The target is a small cysteine-rich protein with a CPXCG motif, from an unclassified Cobetia bacterium. Its binding site spans several strands and the neighboring loops and helices, mixing hydrophobic side chains with acidic ones.

Target sequence: MEDKQERAVNEALHEAEINCPYCDTPFTVFLDLDEGSLTNIIDCERCCQPIQVRQQVDPVSGELEGLDIGQDDDVL

Starting design, an 85-residue helical minibinder: SREEILRILRVLRRAFKEIARRVGVDRRRASYYFQQIARRLARAGERGDREAIIRRFIREASREFGVSEEEAERYARRELARLRQ

Computed backbone of the complex, before any changes:
């Protein structure tokens, strides 16, 4: 981002629907693809259990390549 | 509409990161926090209108970064003004 406050087109925020690996409830998450490949911990909206969400992002295109969901103690 | 909500969220994500940068909060931490509140912002838009999203954002950003609601509003409205249409 330049100091001139140039307008920027940025669609890095990606909307995805996942199923909780504990209670199976579907819910929406928002992924920030600017951060690249990483794993976050989020809580299920219904059962409050911690979910691992691993995003894999193509470093060249910036597109989401993979999304893995697991329980807190899973190895993703 | 869902498209409008998403468009607003993308703008507010930028505002959120700018506030974080100003107060010295780490980039990844700011990204993590915005992802946590984004569902609540989207829900505000589904239940209310565009102003409901903005009001929720202001509260969340002020609470998260310790800035005044007035300051959080300035960042949000500056970015929204660049959303031409």
């Amino acid at each position: 981002m330049e100091d001139k406050q140039e307008r920027a087109v940025n669609e890095a925020l990606h909307e995805a629907e996942i199923n909780c690996p504990y209670c199976d409830t579907p819910f929406t998450v928002f992924l920030d693809l600017d951060e690249g490949s990483l794993t976050n911990i989020i809580d299920c909206e219904r059962c409050c259990q911690p979910i691992q969400v691993r995003q894999q992002v193509d470093p060249v295109s910036g597109e989401l390549e993979g999304l893995d969901i697991g329980q807190d103690d899973d190895v993703l | 509409s869902r498209e409008e909500i998403l468009r607003i969220l993308r703008v507010l994500r930028r505002a959120f990161k700018e506030i974080a940068r100003r107060v010295g909060v780490d980039r990844r931490r700011a990204s993590y926090y915005f992802q946590q509140i984004a569902r609540r912002l989207a829900r505000a838009g589904e239940r209310g209108d565009r102003e409901a999203i903005i009001r929720r954002f202001i509260r969340e950003a002020s609470r998260e970064f310790g800035v005044s609601e007035e300051e959080a509003e300035r960042y949000a409205r500056r970015e929204l003004a660049r959303l031409r249409q």

The binder meets the site with its first two helices. Each design below is compared with its parent, the best design so far. All structures and binding effects here are predicted by computation, and none has been measured.

## Design 1: Q36→R

Problem: What does Q36→R do in the binder's second helix?

Solution: Predicted binding is essentially unchanged. Q36 only grazes the target's I41 and I42, and arginine finds no lasting contact, so little is lost or gained. The parent stays.

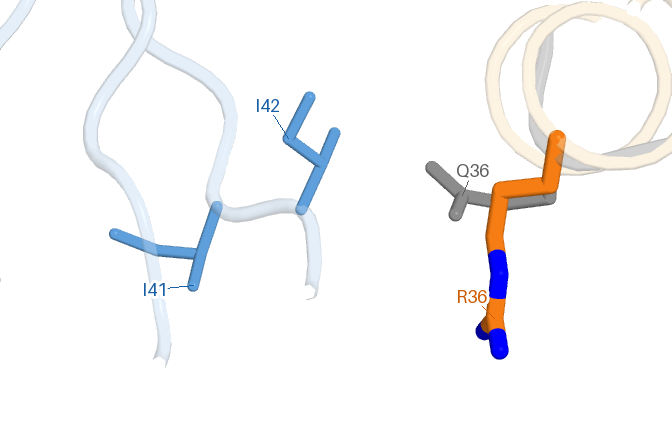
Q36→R near target I41 and I42, with the old side chain in gray, the new one in orange and the target's residues in blue. Dashes in these pictures mark polar contacts in a single prediction; some don't hold up in repeat predictions, and the text doesn't count them.

## Design 2: R28→E

Problem: How does reversing a charge in helix 2, with R28→E, affect the design?

Solution: Predicted affinity stays about level. R28 only brushes the target's E35, and glutamate has no stable partner. The pose shifts, letting binder R7 form a salt bridge with target E11, while binder Y32 rests against target I41 and hydrogen bonds to D43. These contacts bring no net benefit, and the change is dropped.

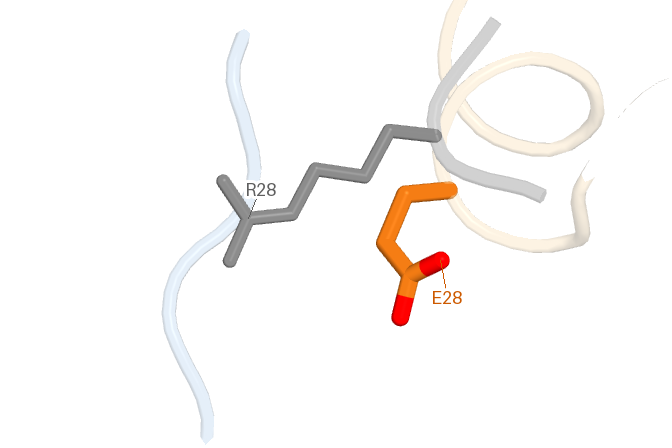
R28→E, with the old binder laid onto the new pose and no target residue close enough to draw.

## Design 3: L6→F

Problem: What follows from L6→F, which puts an aromatic ring in helix 1?

Solution: It is predicted to weaken binding greatly. The parent's leucine lies against the target's E15 and F30, but with phenylalanine the complex has no reliable pose. The larger, stiffer ring may not fit the space leucine fills. L6 is kept.

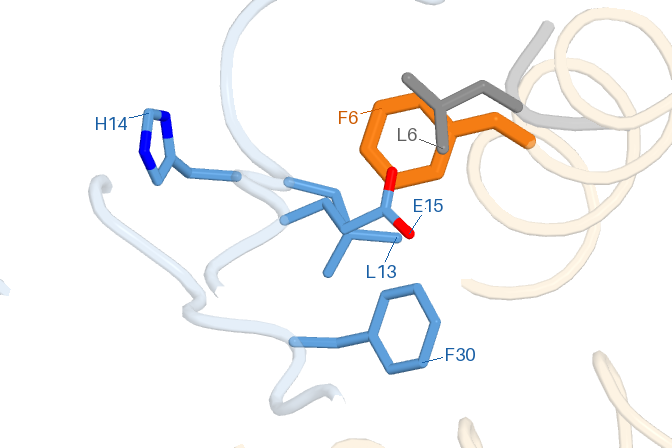
L6→F among target L13, H14, E15 and F30.

## Design 4: L9→Y

Problem: How does L9→Y fare, one turn along the same helix?

Solution: The calculation strongly disfavors it. L9 makes a hydrophobic contact with the target's F30, and the tyrosine design cannot be placed with confidence. Tyrosine adds both bulk and a polar hydroxyl, either of which could disturb a snug nonpolar contact. The leucine remains.

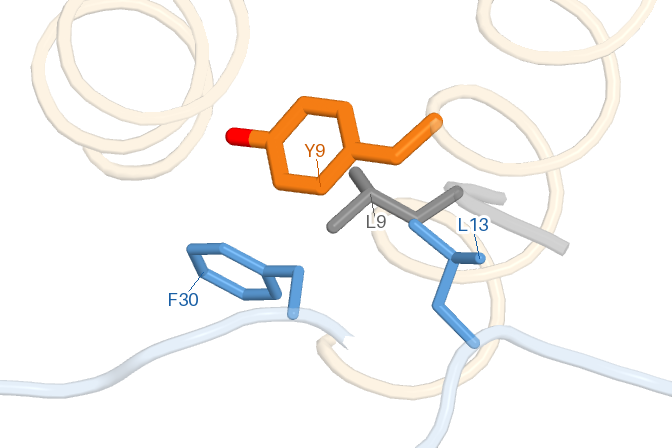
L9→Y beside target L13 and F30.

## Design 5: E18→L

Problem: Does E18→L, which takes an acid out of helix 1, make a difference?

Solution: Predicted binding is much the same. Neither side chain holds a contact with the target. Elsewhere, binder R10 trades its contact with target E11 for one with N10, and binder Q35 reaches target F30, to no overall effect. The parent is retained.

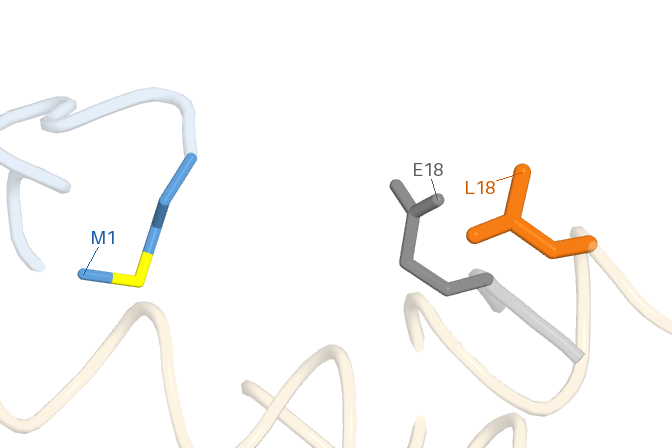
E18→L, shown with target M1.

## Design 6: L6→E

Problem: What happens with L6→E, a charged replacement in helix 1?

Solution: Predicted affinity is far lower, and no dependable pose emerges. Glutamate would put a negative charge where leucine meets the target's acidic E15 and nonpolar F30, a poor match for both. Taken with the phenylalanine result, this suggests that position 6 needs leucine's shape as well as its hydrophobicity. L6 stays.

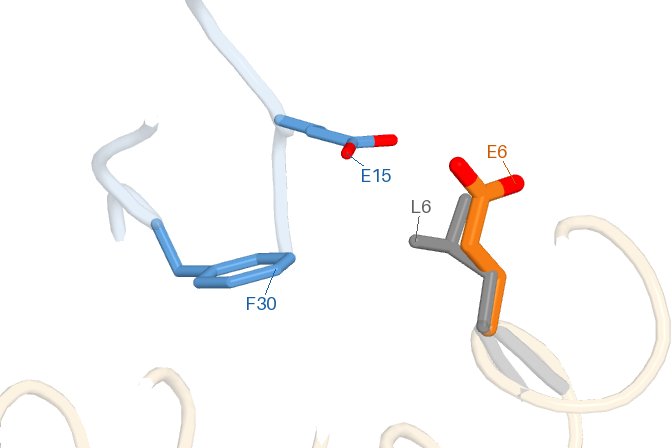
L6→E laid onto the parent's pose, with target E15 and F30.

## Design 7: R2→F

Problem: What is the effect of R2→F at the start of helix 1?

Solution: Predicted binding is probably reduced, though the result is uncertain. R2 forms a salt bridge with the target's E15, whereas phenylalanine can only lean against it. Losing the charge pair may cost more than is gained from a new contact between binder Y32 and target I41. The arginine is kept.

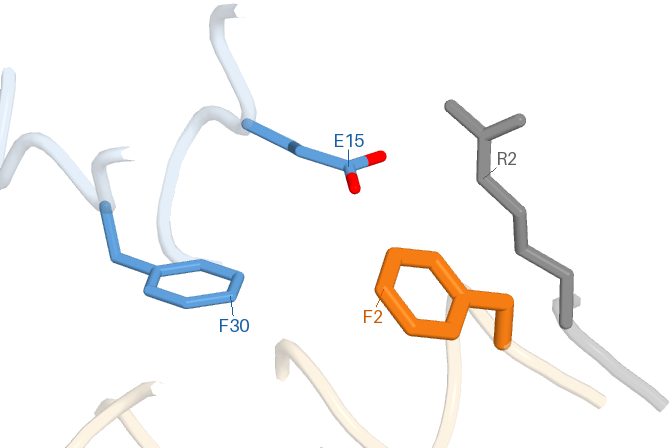
R2→F next to target E15 and F30.

## Design 8: R10→I

Problem: How does the binder respond to R10→I, a branched hydrophobic residue in helix 1?

Solution: The calculation has no real preference. R10 touches the target's E11 and L13 and hydrogen bonds to the L13 backbone. Isoleucine gives up that bond but nestles against target N10, A12 and L13, while binder Y32 gains a hydrogen bond to target D43. The trade appears even, and the parent stands.

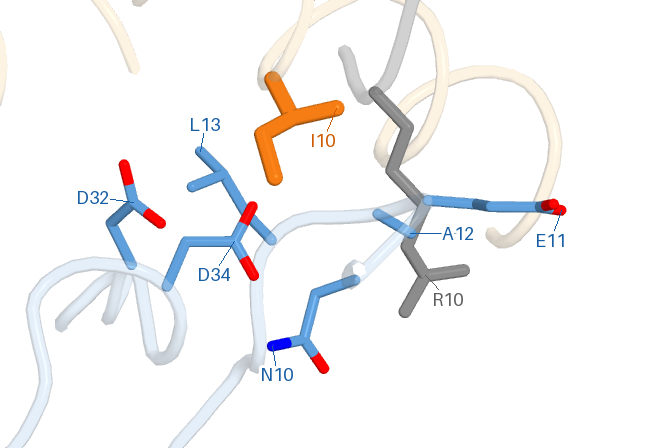
R10→I with target N10 through L13, D32 and D34.

## Design 9: Y32→R

Problem: What does Y32→R, from aromatic to basic, do in helix 2?

Solution: It is predicted to strengthen binding. Tyrosine sits against the target's N40 and hydrogen bonds to the I41 backbone. Arginine lies along target I41 and D43 and forms a salt bridge with D43. Its long hydrocarbon stem and charged tip plausibly suit a spot where a hydrophobic residue neighbors an acid.

The rest of helix 2 also engages more: binder Q35 contacts target F30 and I42, and binder R39 hydrogen bonds to the backbone of target T28. This design becomes the parent.

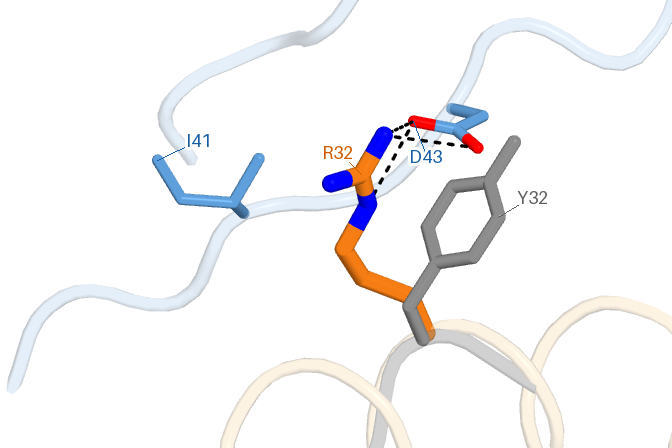
Y32→R with target I41 and D43, the old binder laid onto the new pose.

## Design 10: Q35→K

Problem: What comes of adding a positive charge to helix 2 with Q35→K?

Solution: Predicted binding is sharply reduced. In the parent, Q35 hydrogen bonds to the backbone of target F30 and fits against F30 and I42. With lysine there is no trustworthy pose. A neutral amide can both donate and accept hydrogen bonds, and may tolerate these nonpolar neighbors better than a charge does. Q35 is retained.

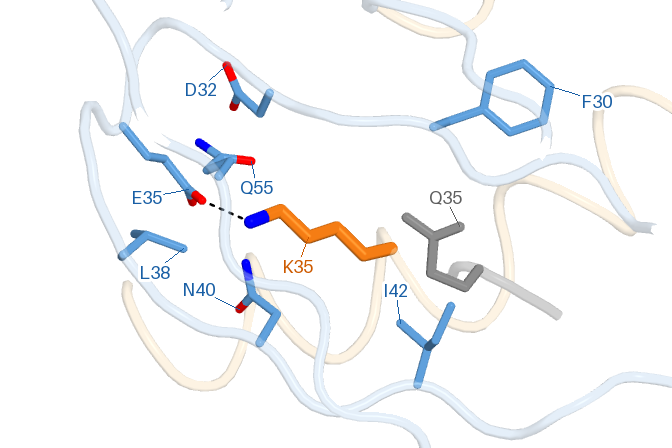
Q35→K surrounded by target residues including F30, D32, E35, N40 and I42.

## Design 11: R10→K

Problem: Does it matter if R10→K exchanges one basic residue for another in helix 1?

Solution: Yes, the change is favored by the calculation. In the current parent, R10 already hydrogen bonds to the backbone of target N10, lies against E11, A12 and L13, and forms salt bridges with D32 and D34. Lysine preserves these interactions, with a little more packing on target N10 and less on D34. Its smaller tip may fit more easily, but such similar contacts do not clearly explain the gain. The new parent carries K10 alongside R32.

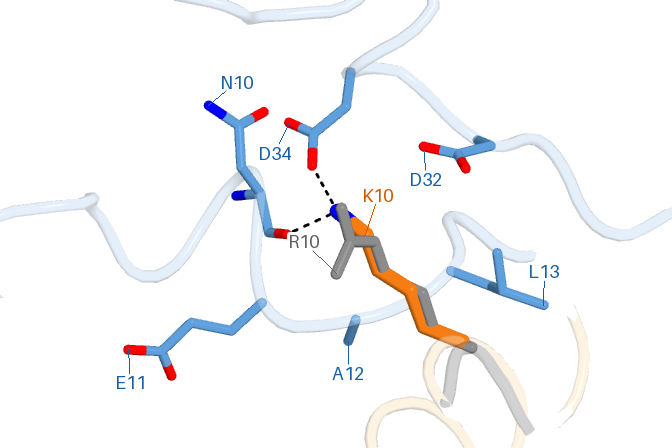
R10→K with target N10 through L13, D32 and D34.

## Design 12: R14→L

Problem: What does R14→L, further along helix 1, do to the design?

Solution: Predicted affinity hardly moves. Neither residue makes lasting contact with the target. Binder R39 loses its packing against target F30 and E45, with no evident cost. The change is not carried forward.

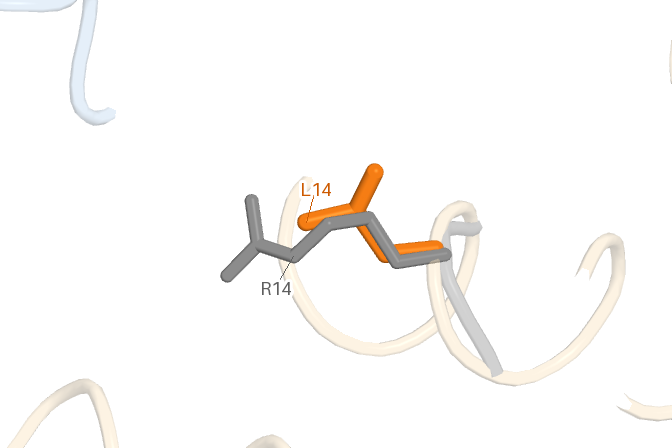
R14→L, with no target residue near enough to draw.

## Design 13: K10→N

Problem: How does K10→N, a short neutral amide in helix 1, compare with the parent?

Solution: It is predicted to impair binding severely. Asparagine hydrogen bonds to the backbone of target A12 and L13 but cannot replace lysine's salt bridges with D32 and D34. The pose shifts: binder L6 loses its hold on target L13 and E15, and binder R7 leaves target A12. New salt bridges from binder R13, K17 and R27 do not compensate.

Isoleucine was tolerated here in an earlier parent, so charge may be only part of the explanation, with the seating of helix 1 also at stake. K10 stays.

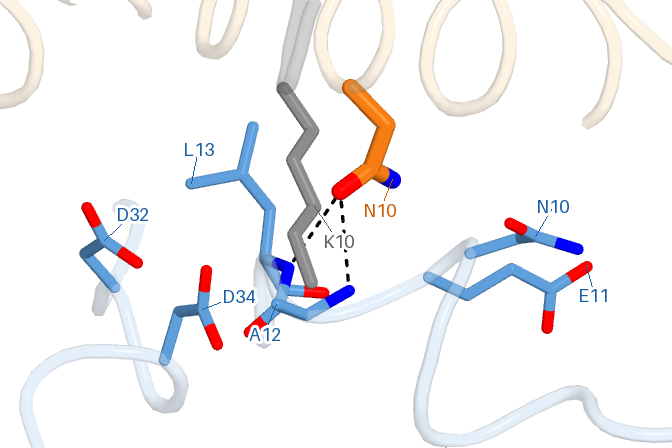
K10→N with target N10 through L13, D32 and D34.

## Design 14: R39→K

Problem: What does the conservative change R39→K do in helix 2?

Solution: It leaves predicted binding about where it was. R39 stretches across the target's F27, F30 and E45, hydrogen bonds to the T28 backbone and forms a salt bridge with E45. Lysine keeps only the salt bridge, which suggests that the charge pair is the important part. The parent keeps R39.

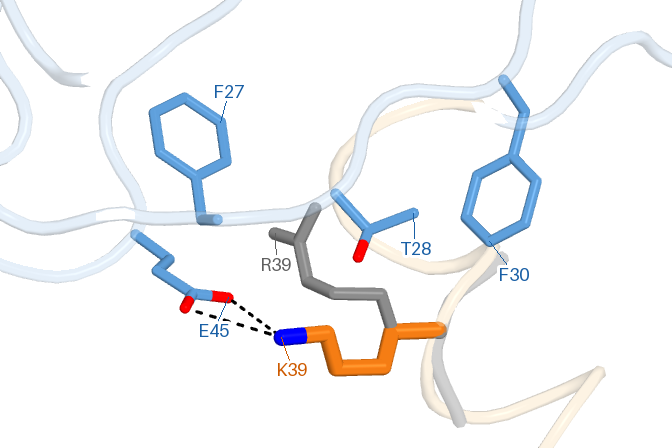
R39→K with target F27, T28, F30 and E45.

## Design 15: Q35→R

Problem: How does arginine fare in the middle of helix 2, as Q35→R?

Solution: Q35→R is heavily disfavored by the calculation. Arginine forms a salt bridge with the target's E35, hydrogen bonds to N40 and still touches I42, but abandons glutamine's contacts with F30. Binder R32 also loses packing against target D43, and binder R39 loses its bond to the target's T28 backbone. As with lysine, a long cation seems a poor substitute for the amide, even when it finds an acid. Q35 remains.

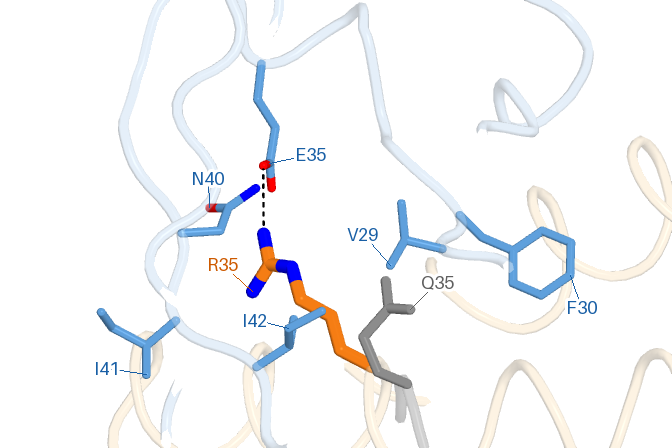
Q35→R among target V29, F30, E35, N40, I41 and I42.

## Design 16: A38→Y

Problem: What happens when A38→Y enlarges a side chain in helix 2?

Solution: Predicted affinity falls steeply. Alanine and tyrosine both touch the target's F30, but with tyrosine, binder R32 no longer nestles against target D43. The ring may hold the helix away from the surface, where a methyl group allows a close approach. A38 is kept.

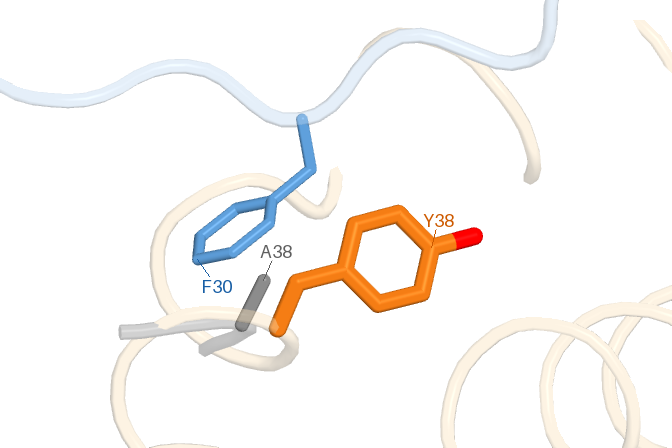
A38→Y against target F30.

## Design 17: K17→R

Problem: Is predicted binding sensitive to K17→R in helix 1?

Solution: The calculation rates the two about equally. Both side chains form a salt bridge with the target's E35, so either positive group appears to serve. The parent is unchanged.

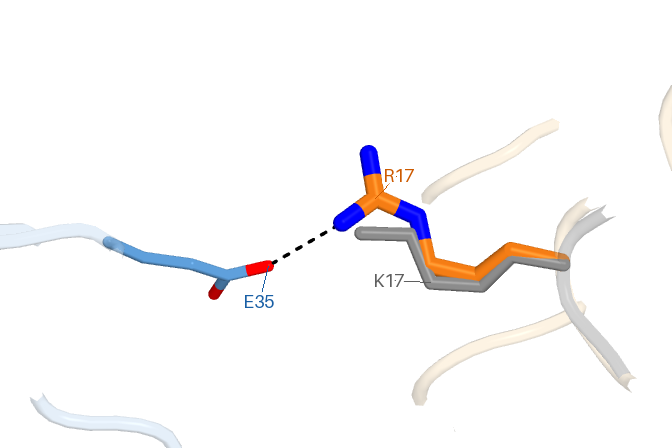
K17→R next to target E35.

## Design 18: E70→A

Problem: What does E70→A do in helix 4?

Solution: Predicted binding is effectively unaltered. Neither residue engages the target steadily, and removing this negative charge offers no apparent advantage. E70 stays.

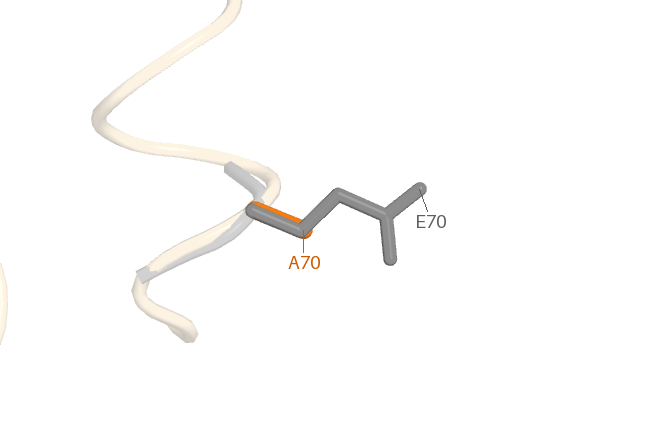
E70→A, with no target residue close enough to appear.

## Design 19: R39→Y

Problem: How does an aromatic residue do in helix 2 with R39→Y?

Solution: Predicted binding is greatly reduced. Tyrosine still touches the target's F27 and E45, but loses the F30 contact, the T28 backbone bond and the E45 salt bridge. Binder K10 also loses its bond to the backbone of target N10, and binder R32 its packing against target D43. Since lysine manages here with the salt bridge alone, the missing charge is a likely cause, though the ring's bulk may contribute. R39 is retained.

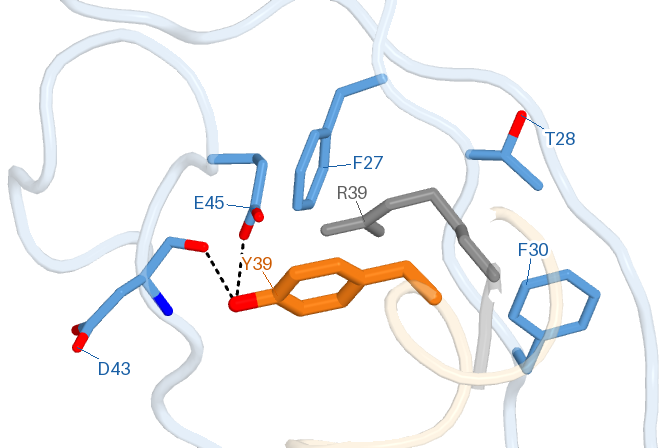
R39→Y with target F27, T28, F30, D43 and E45.

## What this target wants

The best design is design 11, which carries Y32→R and R10→K. Its interface is modelled with confidence, and its predicted binding is far better than that of the starting design.

Final sequence: SREEILRILKVLRRAFKEIARRVGVDRRRASRYFQQIARRLARAGERGDREAIIRRFIREASREFGVSEEEAERYARRELARLRQ

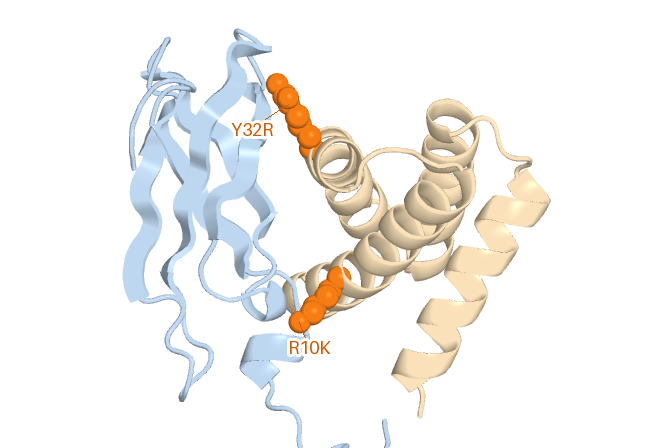
The final complex, with the target in pale blue, the binder in pale orange and the side chains that differ from the start as orange spheres.

The predictions favor a close-fitting, uncharged center around the target's F30. On the binder, that means leucine at positions 6 and 9, a small alanine at 38, and glutamine at 35 to bond with the target's backbone.

Around that center, they favor positive side chains that reach particular acids. Binder R32 pairs with target D43, and binder K10, preferred over arginine, pairs with target D32 and D34. Binder position 39 meets target E45 about equally well with arginine or lysine, as position 17 does target E35. Binder R2, paired with target E15, is probably worth keeping.

The calculations argue against aromatic rings at binder positions 6, 9, 38 and 39, an acid at 6, a positive charge at 35 and asparagine at 10. The changes tried at 14, 18, 28, 36 and 70, which had little or no target contact in their parents, make little predicted difference. Although the site is acidic, added positive charge is predicted to help only where it finds a partner and preserves the fit around target F30.